# Side-chain changes in a minibinder against GldD

A helical phenylalanine of GldD, a gliding motility lipoprotein from Flavobacteriia, meets side chains from two helices of the 63-residue minibinder examined here. All structures and effects are computed, and none has been confirmed by experiment.

Target sequence: MMRMHKLTLAVLAILGFASCDNESTPRPFGYMRIDLPSTEYAPVQMASDCPYTFDMNTEAEWAEDKGGTCWGDVNYPSIKAQIQLTYKDLNTVDFGELLDEVHDLAYKHSVRADGIRDEVFSNAKHDVYGLLYRMKGEAATTTQFFVTDSTDHFLRGVVYFYASPNPDSLKPVDEFMANEVVKMMESTRWKNK

Starting binder: MRDIDRPPSLEELMDLALMFARVLIRETGDASVEAVREFLEKNNIGSAYEIVRAYRELLEEAQ

The predicted pose of the binder on its target:
């Protein structure tokens, strides 16, 4: 009985290796044209008691930085994108220094002679003011923003794509992420000053 | 989805002008039109011209 076992195992091992190489379909790249996340939102669930909140896409995932910085990433796994959030207390840093950081990042990747395009954002009811930047880089469009109340809080976000070097398959994802940034800016609220 | 290509309203521009003026009052004590312009240009704010125009209009309407 056991001697017949050894012969059958050797044959199966050989056949198993031959079946691993049967595909040549290109890897799906970027996204299917209609496979973008839904546009459903709920308040972000933060572990820390941070001085801000926003509404997050229900298909996104919050990854909070450890150490109480109130930094974090909003991850979109299905489209391999993220929004990296950086929070600063304006009582510890000059506003001009924070704008220098935004400028350096936005202009470092610009190859266009027509300058940087920014869009004004205001939500005076909630003391939320900022700029949205959209700049073409060498590989992809960079979307970033800041919002502030001018007195206590400065929140900056930068869109990253951690896949695909193909700019043409990224364009609808770029537009989706720009709209996600707008939704985040519109829903930003400062907790108790 | 919001149309992100629409031009900003005058009210949005005035809100930003006041936001930057508050920053400048706190940091330098000078929120004159020239101070706001110089700050926005130094920081390469692309909407600087429109914000400064809105700030002038706001100040002219104030009594």
């Amino acid at each position: 009985m056991m001697r017949m076992h050894k012969l059958t195992l050797a044959v199966l091992a050989i056949l198993g290796f031959a079946s691993c190489d049967n595909e040549s379909t290109p890897r799906p790249f970027g996204y299917m044209r209609i496979d973008l996340p839904s546009t459903e939102y709920a308040p972000v669930q933060m572990a820390s008691d941070c001085p801000y909140t926003f509404d997050m896409n229900t298909e996104a995932e919050w990854a909070e930085d450890k150490g109480g910085t109130c930094w974090g990433d909003v991850n979109y796994p299905s489209i391999k994108a993220q929004i990296q959030l950086t929070y600063k207390d304006l009582n510890t840093v000059d506003f001009g220094e924070l704008l220098d950081e935004v400028h350096d990042l936005a202009y470092k990747h610009s190859v266009r002679a027509d300058g940087i395009r920014d869009e004004v954002f205001s939500n005076a009811k909630h003391d939320v003011y900022g700029l949205l930047y959209r700049m073409k880089g060498e590989a992809a469009t960079t979307t970033q923003f800041f919002v502030t109340d001018s007195t206590d809080h400065f929140l900056r976000g930068v869109v990253y794509f951690y896949a695909s070097p193909n700019p043409d398959s990224l364009k609808p994802v770029d537009e989706f992420m720009a709209n996600e940034v707008v939704k985040m800016m519109e829903s930003t609220r400062w907790k108790n000053k | 989805m919001r149309d992100i290509d629409r031009p900003p309203s005058l009210e949005e521009l005035m809100d930003l002008a006041l936001m930057f003026a508050r920053v400048l009052i706190r940091e330098t004590g000078d929120a004159s039109v020239e101070a706001v312009r110089e700050f926005l240009e130094k920081n390469n704010i692309g909407s600087a011209y429109e914000i400064v125009r809105a700030y002038r209009e706001l100040l002219e309407e104030a009594q």

That phenylalanine, F95, forms a nonpolar patch with target G96 and L99. The site also includes H103 and Y107, a strand running through D118 to S122, nearby Y129, and a loop bearing S150 and T151. Each round makes one change to the reference, meaning the best design so far, initially the starting binder.

## Round 1: F39S

Binder F39, in helix 2, rests against target F95, G96 and L99. With serine here, predicted affinity falls. S39 keeps no stable contact, and although binder F20 now reaches L99, it probably cannot replace the lost ring.

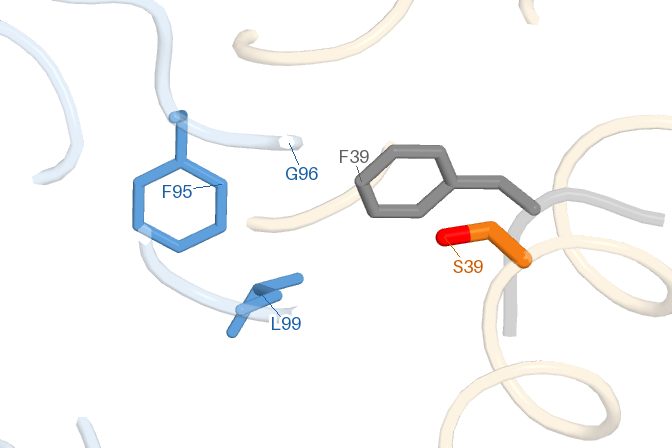
F39S beside target F95, G96 and L99, with the old side chain gray, the new one orange and target residues blue. In every panel, a dashed line is a polar contact in that particular model; a bond that most other predictions lack is treated as absent in the text.

## Round 2: D15M

In binder helix 1, D15 hydrogen-bonds to target S122 and lies against Y129. The methionine variant underperforms by a wide margin in silico. It cannot be placed reliably on the target, possibly because a short hydrogen-bond acceptor is needed to position the helix.

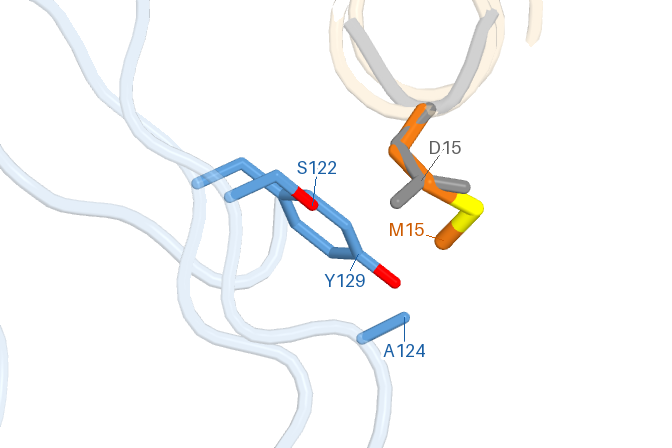
D15M overlaid on the reference pose, with target S122, A124 and Y129.

## Round 3: S47A

Binder loop residue S47 hydrogen-bonds to target D118 through both backbone and side chain. Alanine leaves predicted affinity about level and is not adopted. A47 only grazes target D118 and V120, which suggests that the serine's bonds contribute little net benefit.

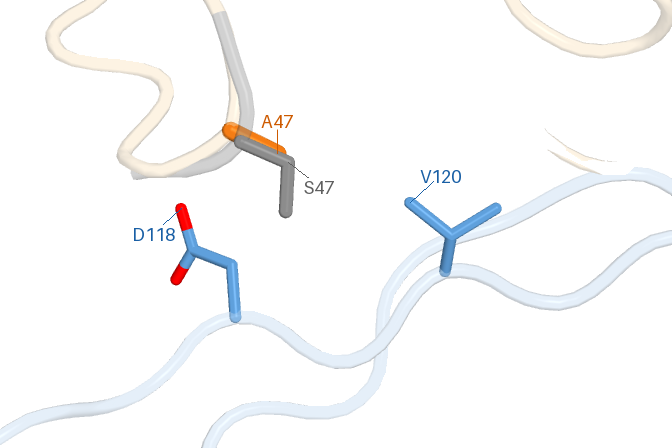
S47A with target D118 and V120.

## Round 4: R26M

From binder helix 1, R26 donates hydrogen bonds to the backbone of target S150 and T151 and leans on T151. Methionine is computed to be strongly unfavorable. No dependable binding arrangement emerges, plausibly because this side chain has no donors to offer the loop's carbonyls.

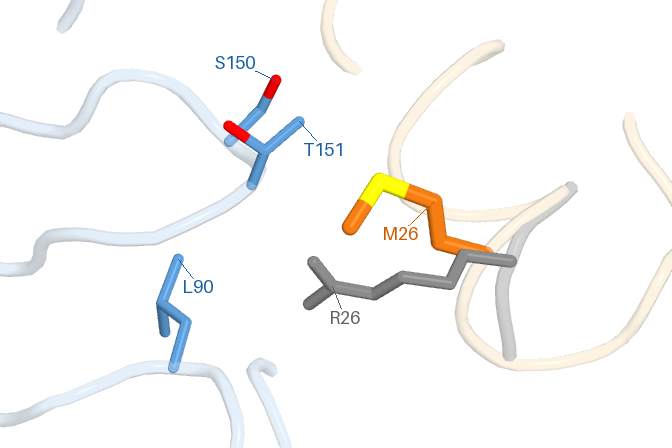
R26M overlaid on the reference pose, with target L90, S150 and T151.

## Round 5: S47R

Arginine replaces binder S47, the hydrogen-bond partner of target D118. Predicted affinity falls steeply. The binder's placement becomes uncertain, so any explanation is tentative, but the long side chain may be too bulky here despite the acidic target residues nearby.

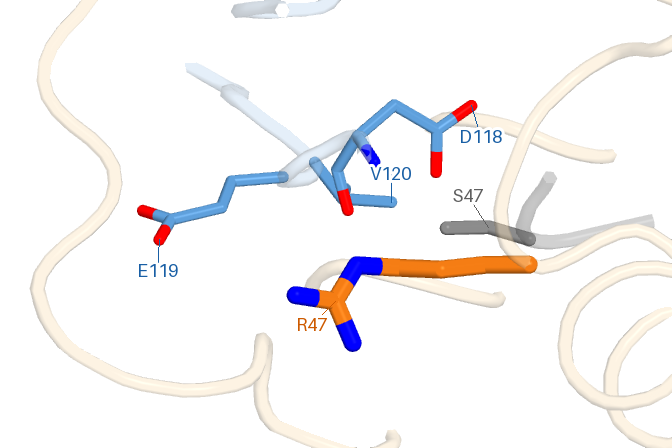
R47 of the S47R variant overlaid on the reference pose, with target D118, E119 and V120.

## Round 6: N43L

Binder N43, in helix 2, touches target L99. The leucine variant is predicted to bind much more weakly. L43 contacts target L99 and D100 and makes a backbone hydrogen bond to H103, while binder L16 gains target L131. However, binder F20 and E27 lose their contacts with F95, and binder M1 leaves target N179. The local gains may come at the cost of shifting the wider interface.

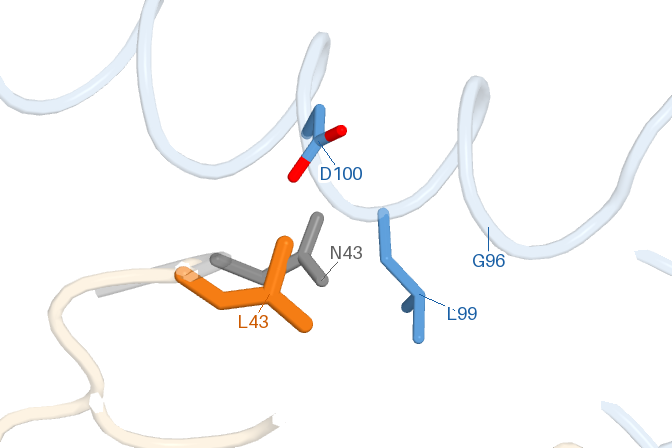
N43L with target G96, L99 and D100.

## Round 7: S47H

Histidine takes the place of binder S47 and its hydroxyl bond to target D118. The predicted effect is negative. H47 bonds to the D118 backbone and lies against D118 and V120, but binder R26 loses its bond to target S150. Accommodating the ring may disturb the fit elsewhere.

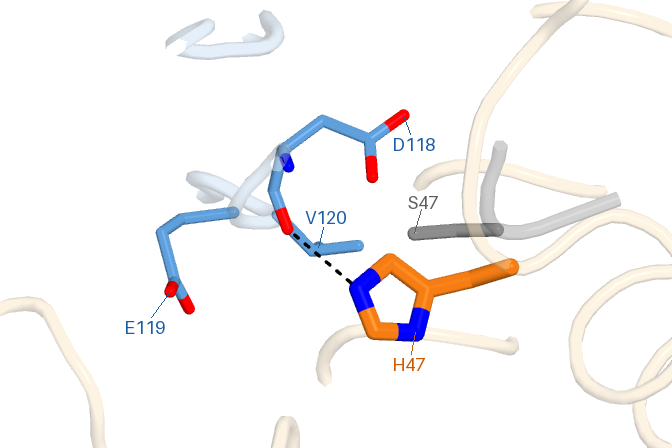
S47H with target D118, E119 and V120.

## Round 8: R26L

Binder R26, which bonds to the backbone of target S150 and T151, becomes leucine. The variant greatly underperforms the reference in silico. As with methionine, its position on the target is unresolved, supporting the inference that nonpolar bulk cannot substitute for the guanidinium group.

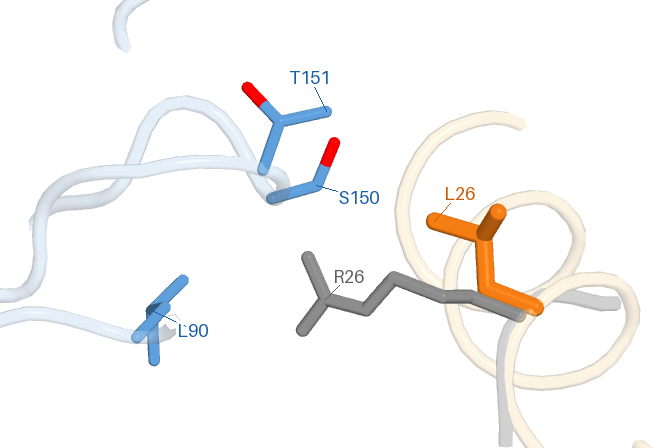
R26L overlaid on the reference pose, with target L90, S150 and T151.

## Round 9: N44M

In the binder loop after helix 2, N44 contacts target H103 and Y107, hydrogen-bonding to the first by its side chain and the second by its backbone. Methionine is computed to be roughly neutral, and the reference stands. M44 touches both rings without either bond, so nonpolar contact may offset the loss.

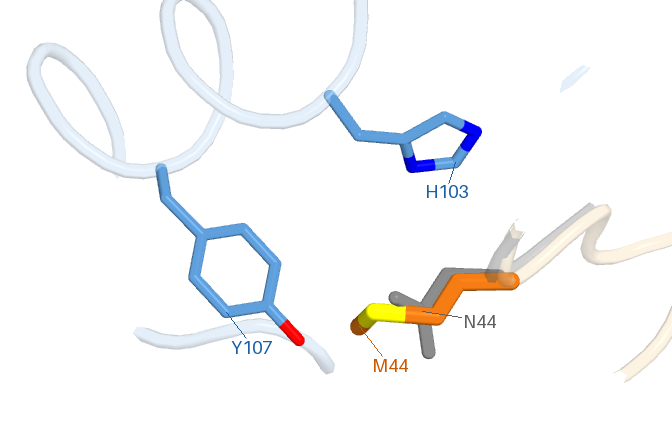
N44M with target H103 and Y107.

## Round 10: F39I

Isoleucine replaces the binder F39 ring that covers target F95, G96 and L99. Predicted binding is weaker. I39 reaches only L99; binder N43 gains a bond to the target D100 backbone, and binder M1 loses target N179. Taken with the serine result, this suggests that the patch needs the breadth of a ring as well as hydrophobicity.

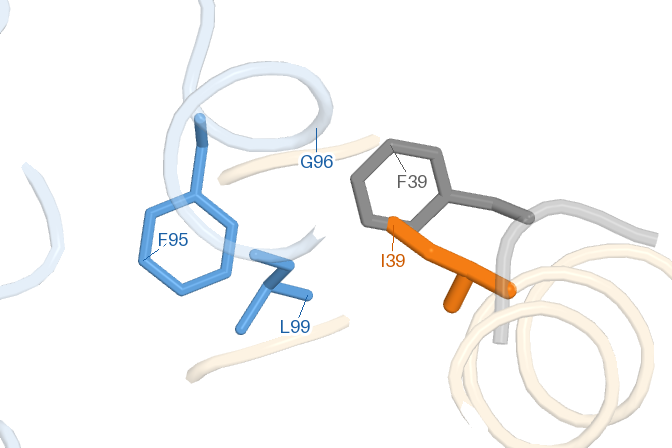
F39I with target F95, G96 and L99.

## Round 11: D15E

This change adds a methylene to binder D15, which bonds to target S122 and touches Y129. The predicted effect is strongly negative. The variant has no reliable placement although its charge is preserved, pointing to side-chain length as a likely constraint.

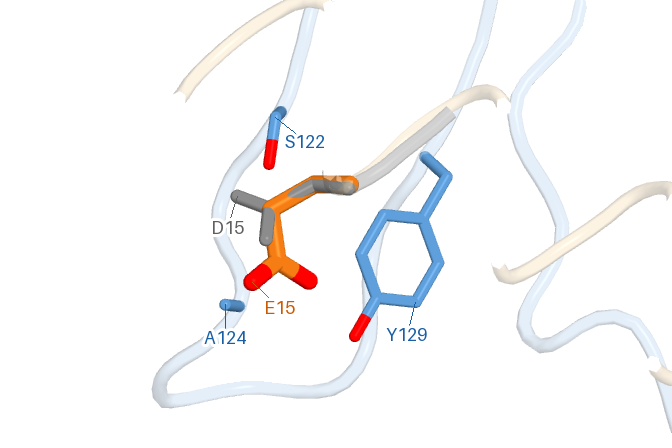
D15E overlaid on the reference pose, with target S122, A124 and Y129.

## Round 12: N44R

Binder N44, hydrogen-bonded to target H103 and Y107, becomes arginine. Predicted affinity rises sharply, and this variant becomes the reference. R44 lies against Y107 and retains neither hydrogen bond. A long polar side chain may suit this aromatic surface, but the contacts do not explain the size of the gain.

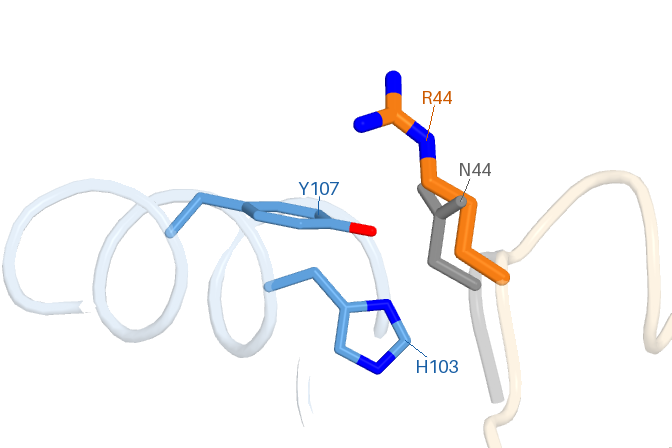
N44R with target H103 and Y107.

## Round 13: E27K

In the N44R reference, E27 of binder helix 1 bonds to the target F95 backbone and sits near the similarly charged D94. Lysine makes little difference to predicted affinity and is not retained. K27 forms a salt bridge with D94, and binder I51 reaches target V120. The better charge pairing may simply balance the lost hydrogen bond.

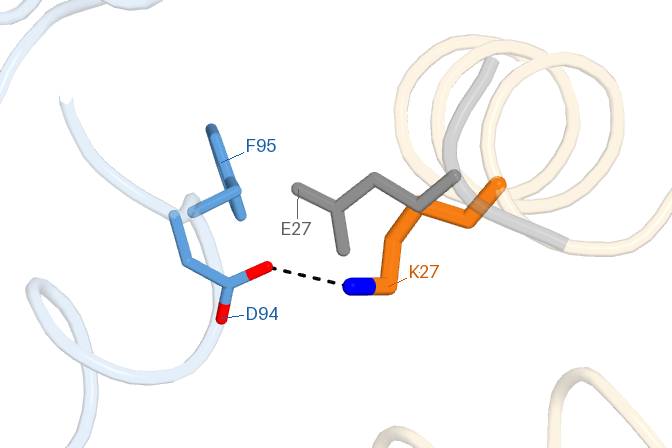
E27K with target D94 and F95.

## Round 14: D5G

D5, in the binder's N-terminal loop, lies near the negative charge of target E119; its starting salt bridge with target R117 is absent in the current reference. The glycine variant outperforms in silico, making D5G/N44R the reference. G5 forms a backbone hydrogen bond to E119, and binder I4 gains target A178. Relief of repulsion and a more flexible backbone could both contribute.

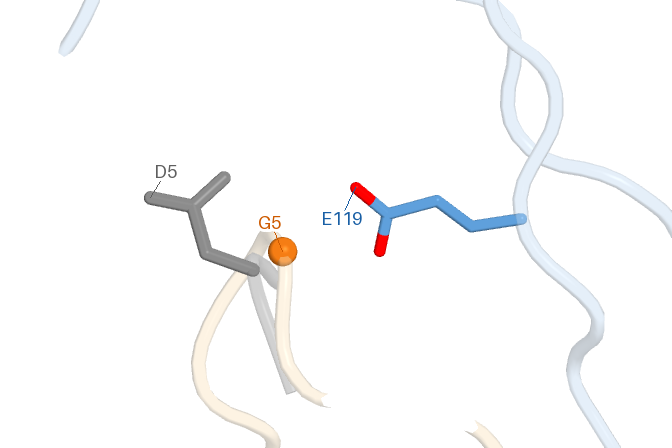
D5G with target E119.

## Round 15: D15S

Serine replaces binder D15 at its contact with target S122 and Y129. The change is computed to be highly unfavorable. S15 only brushes target S122, A124 and Y129. Binder L13 and M19 gain target V120 and F95, respectively, and binder R22 forms a salt bridge with target D127, but these apparently cannot make up for the aspartate's hydrogen bond and fit.

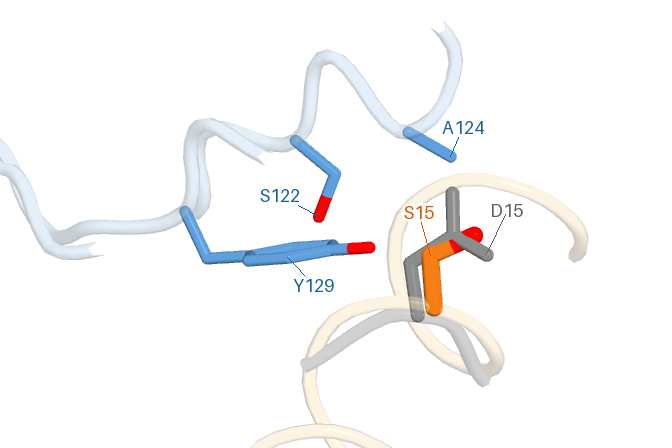
D15S with target S122, A124 and Y129.

## Round 16: E27K

Binder E27, still near target D94 and bonded to the F95 backbone, becomes lysine in the D5G/N44R background. Predicted binding is essentially unchanged, so glutamate stays. The D94 salt bridge again replaces the hydrogen bond, while binder I4 gains target L132 and binder M19 gains F95. The exchange appears even in both backgrounds.

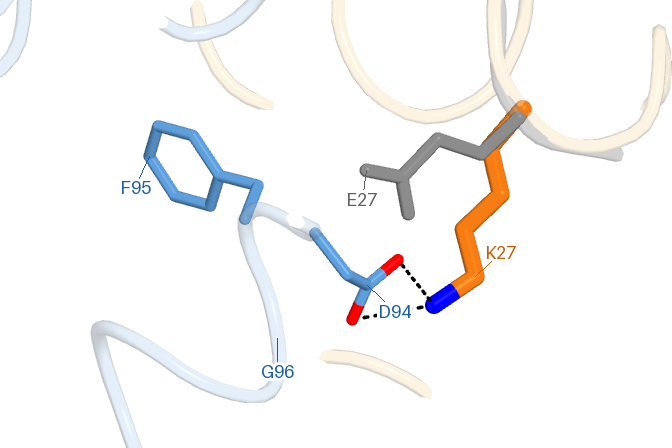
E27K with target D94, F95 and G96.

## Round 17: R44Q

In the current reference, binder R44 touches and hydrogen-bonds to target H103. Glutamine performs about equally in silico, and arginine is kept. Q44 contacts H103 and bonds to target Y107. Positive charge therefore seems dispensable; what arginine and glutamine share is a polar tip with more reach than asparagine's.

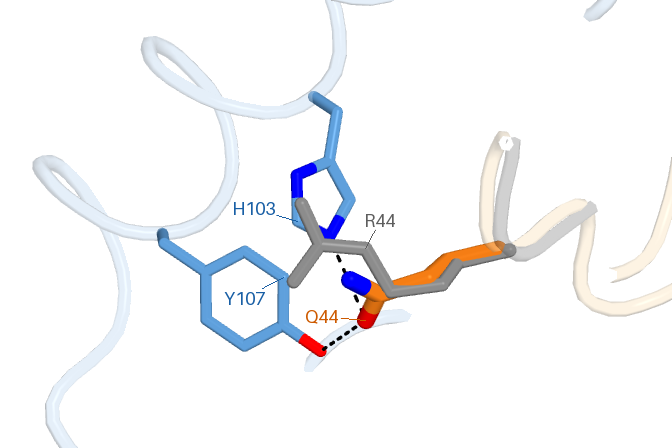
R44Q with target H103 and Y107.

## Round 18: R22P

Binder R22, within helix 1, hydrogen-bonds to target S150 in the reference. With proline, predicted affinity falls markedly. P22 has no lasting target contact, although binder M19 gains target F95 and the binder R44 backbone bonds to target H103. Besides removing the S150 bond, proline lacks a backbone NH and probably distorts the helix.

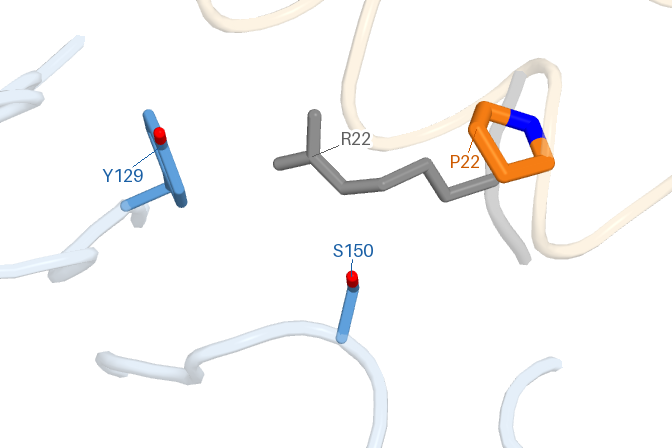
R22P with target Y129 and S150.

## D5G/N44R and the preferences of the site

The best design overall carries D5G/N44R and is predicted to bind far more tightly than the starting binder, with a confidently modelled interface.

Final binder: MRDIGRPPSLEELMDLALMFARVLIRETGDASVEAVREFLEKNRIGSAYEIVRAYRELLEEAQ

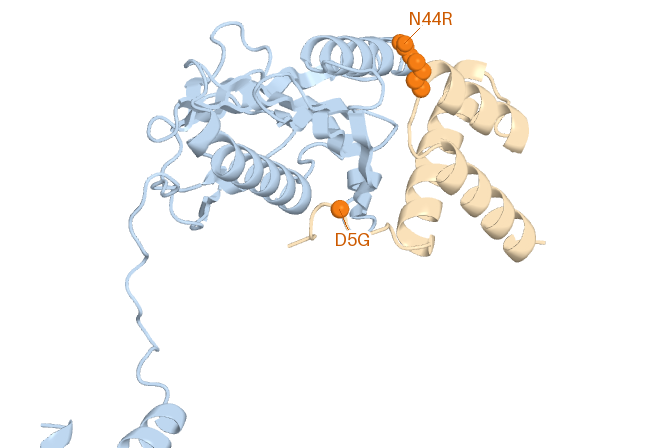
The final complex, with the target pale blue, the binder pale orange and the side chains changed by D5G/N44R as orange spheres.

The predictions favor a binder that covers the target's nonpolar patch and makes closely fitted polar contacts around it. Phenylalanine at binder position 39 spans target F95, G96 and L99 better than serine or isoleucine. Along helix 1, they favor aspartate at 15 for target S122 and Y129, and arginine at 26 for the backbone of the S150 loop. Binder R22 also reaches that loop, though proline is its only comparison. Binder L16, M19, F20 and V23 supply nonpolar contacts whose individual value is untested.

In the binder's loops, the predictions favor arginine or glutamine at 44 beside target H103 and Y107, glycine over aspartate at 5 near target E119, and a small residue such as serine or alanine at 47. Position 27, in helix 1, accepts glutamate or lysine. The changes to avoid, on this computed evidence, are bulky residues at 47, leucine at 43, nonpolar replacements at 26, proline at 22 and even a conservative replacement of D15.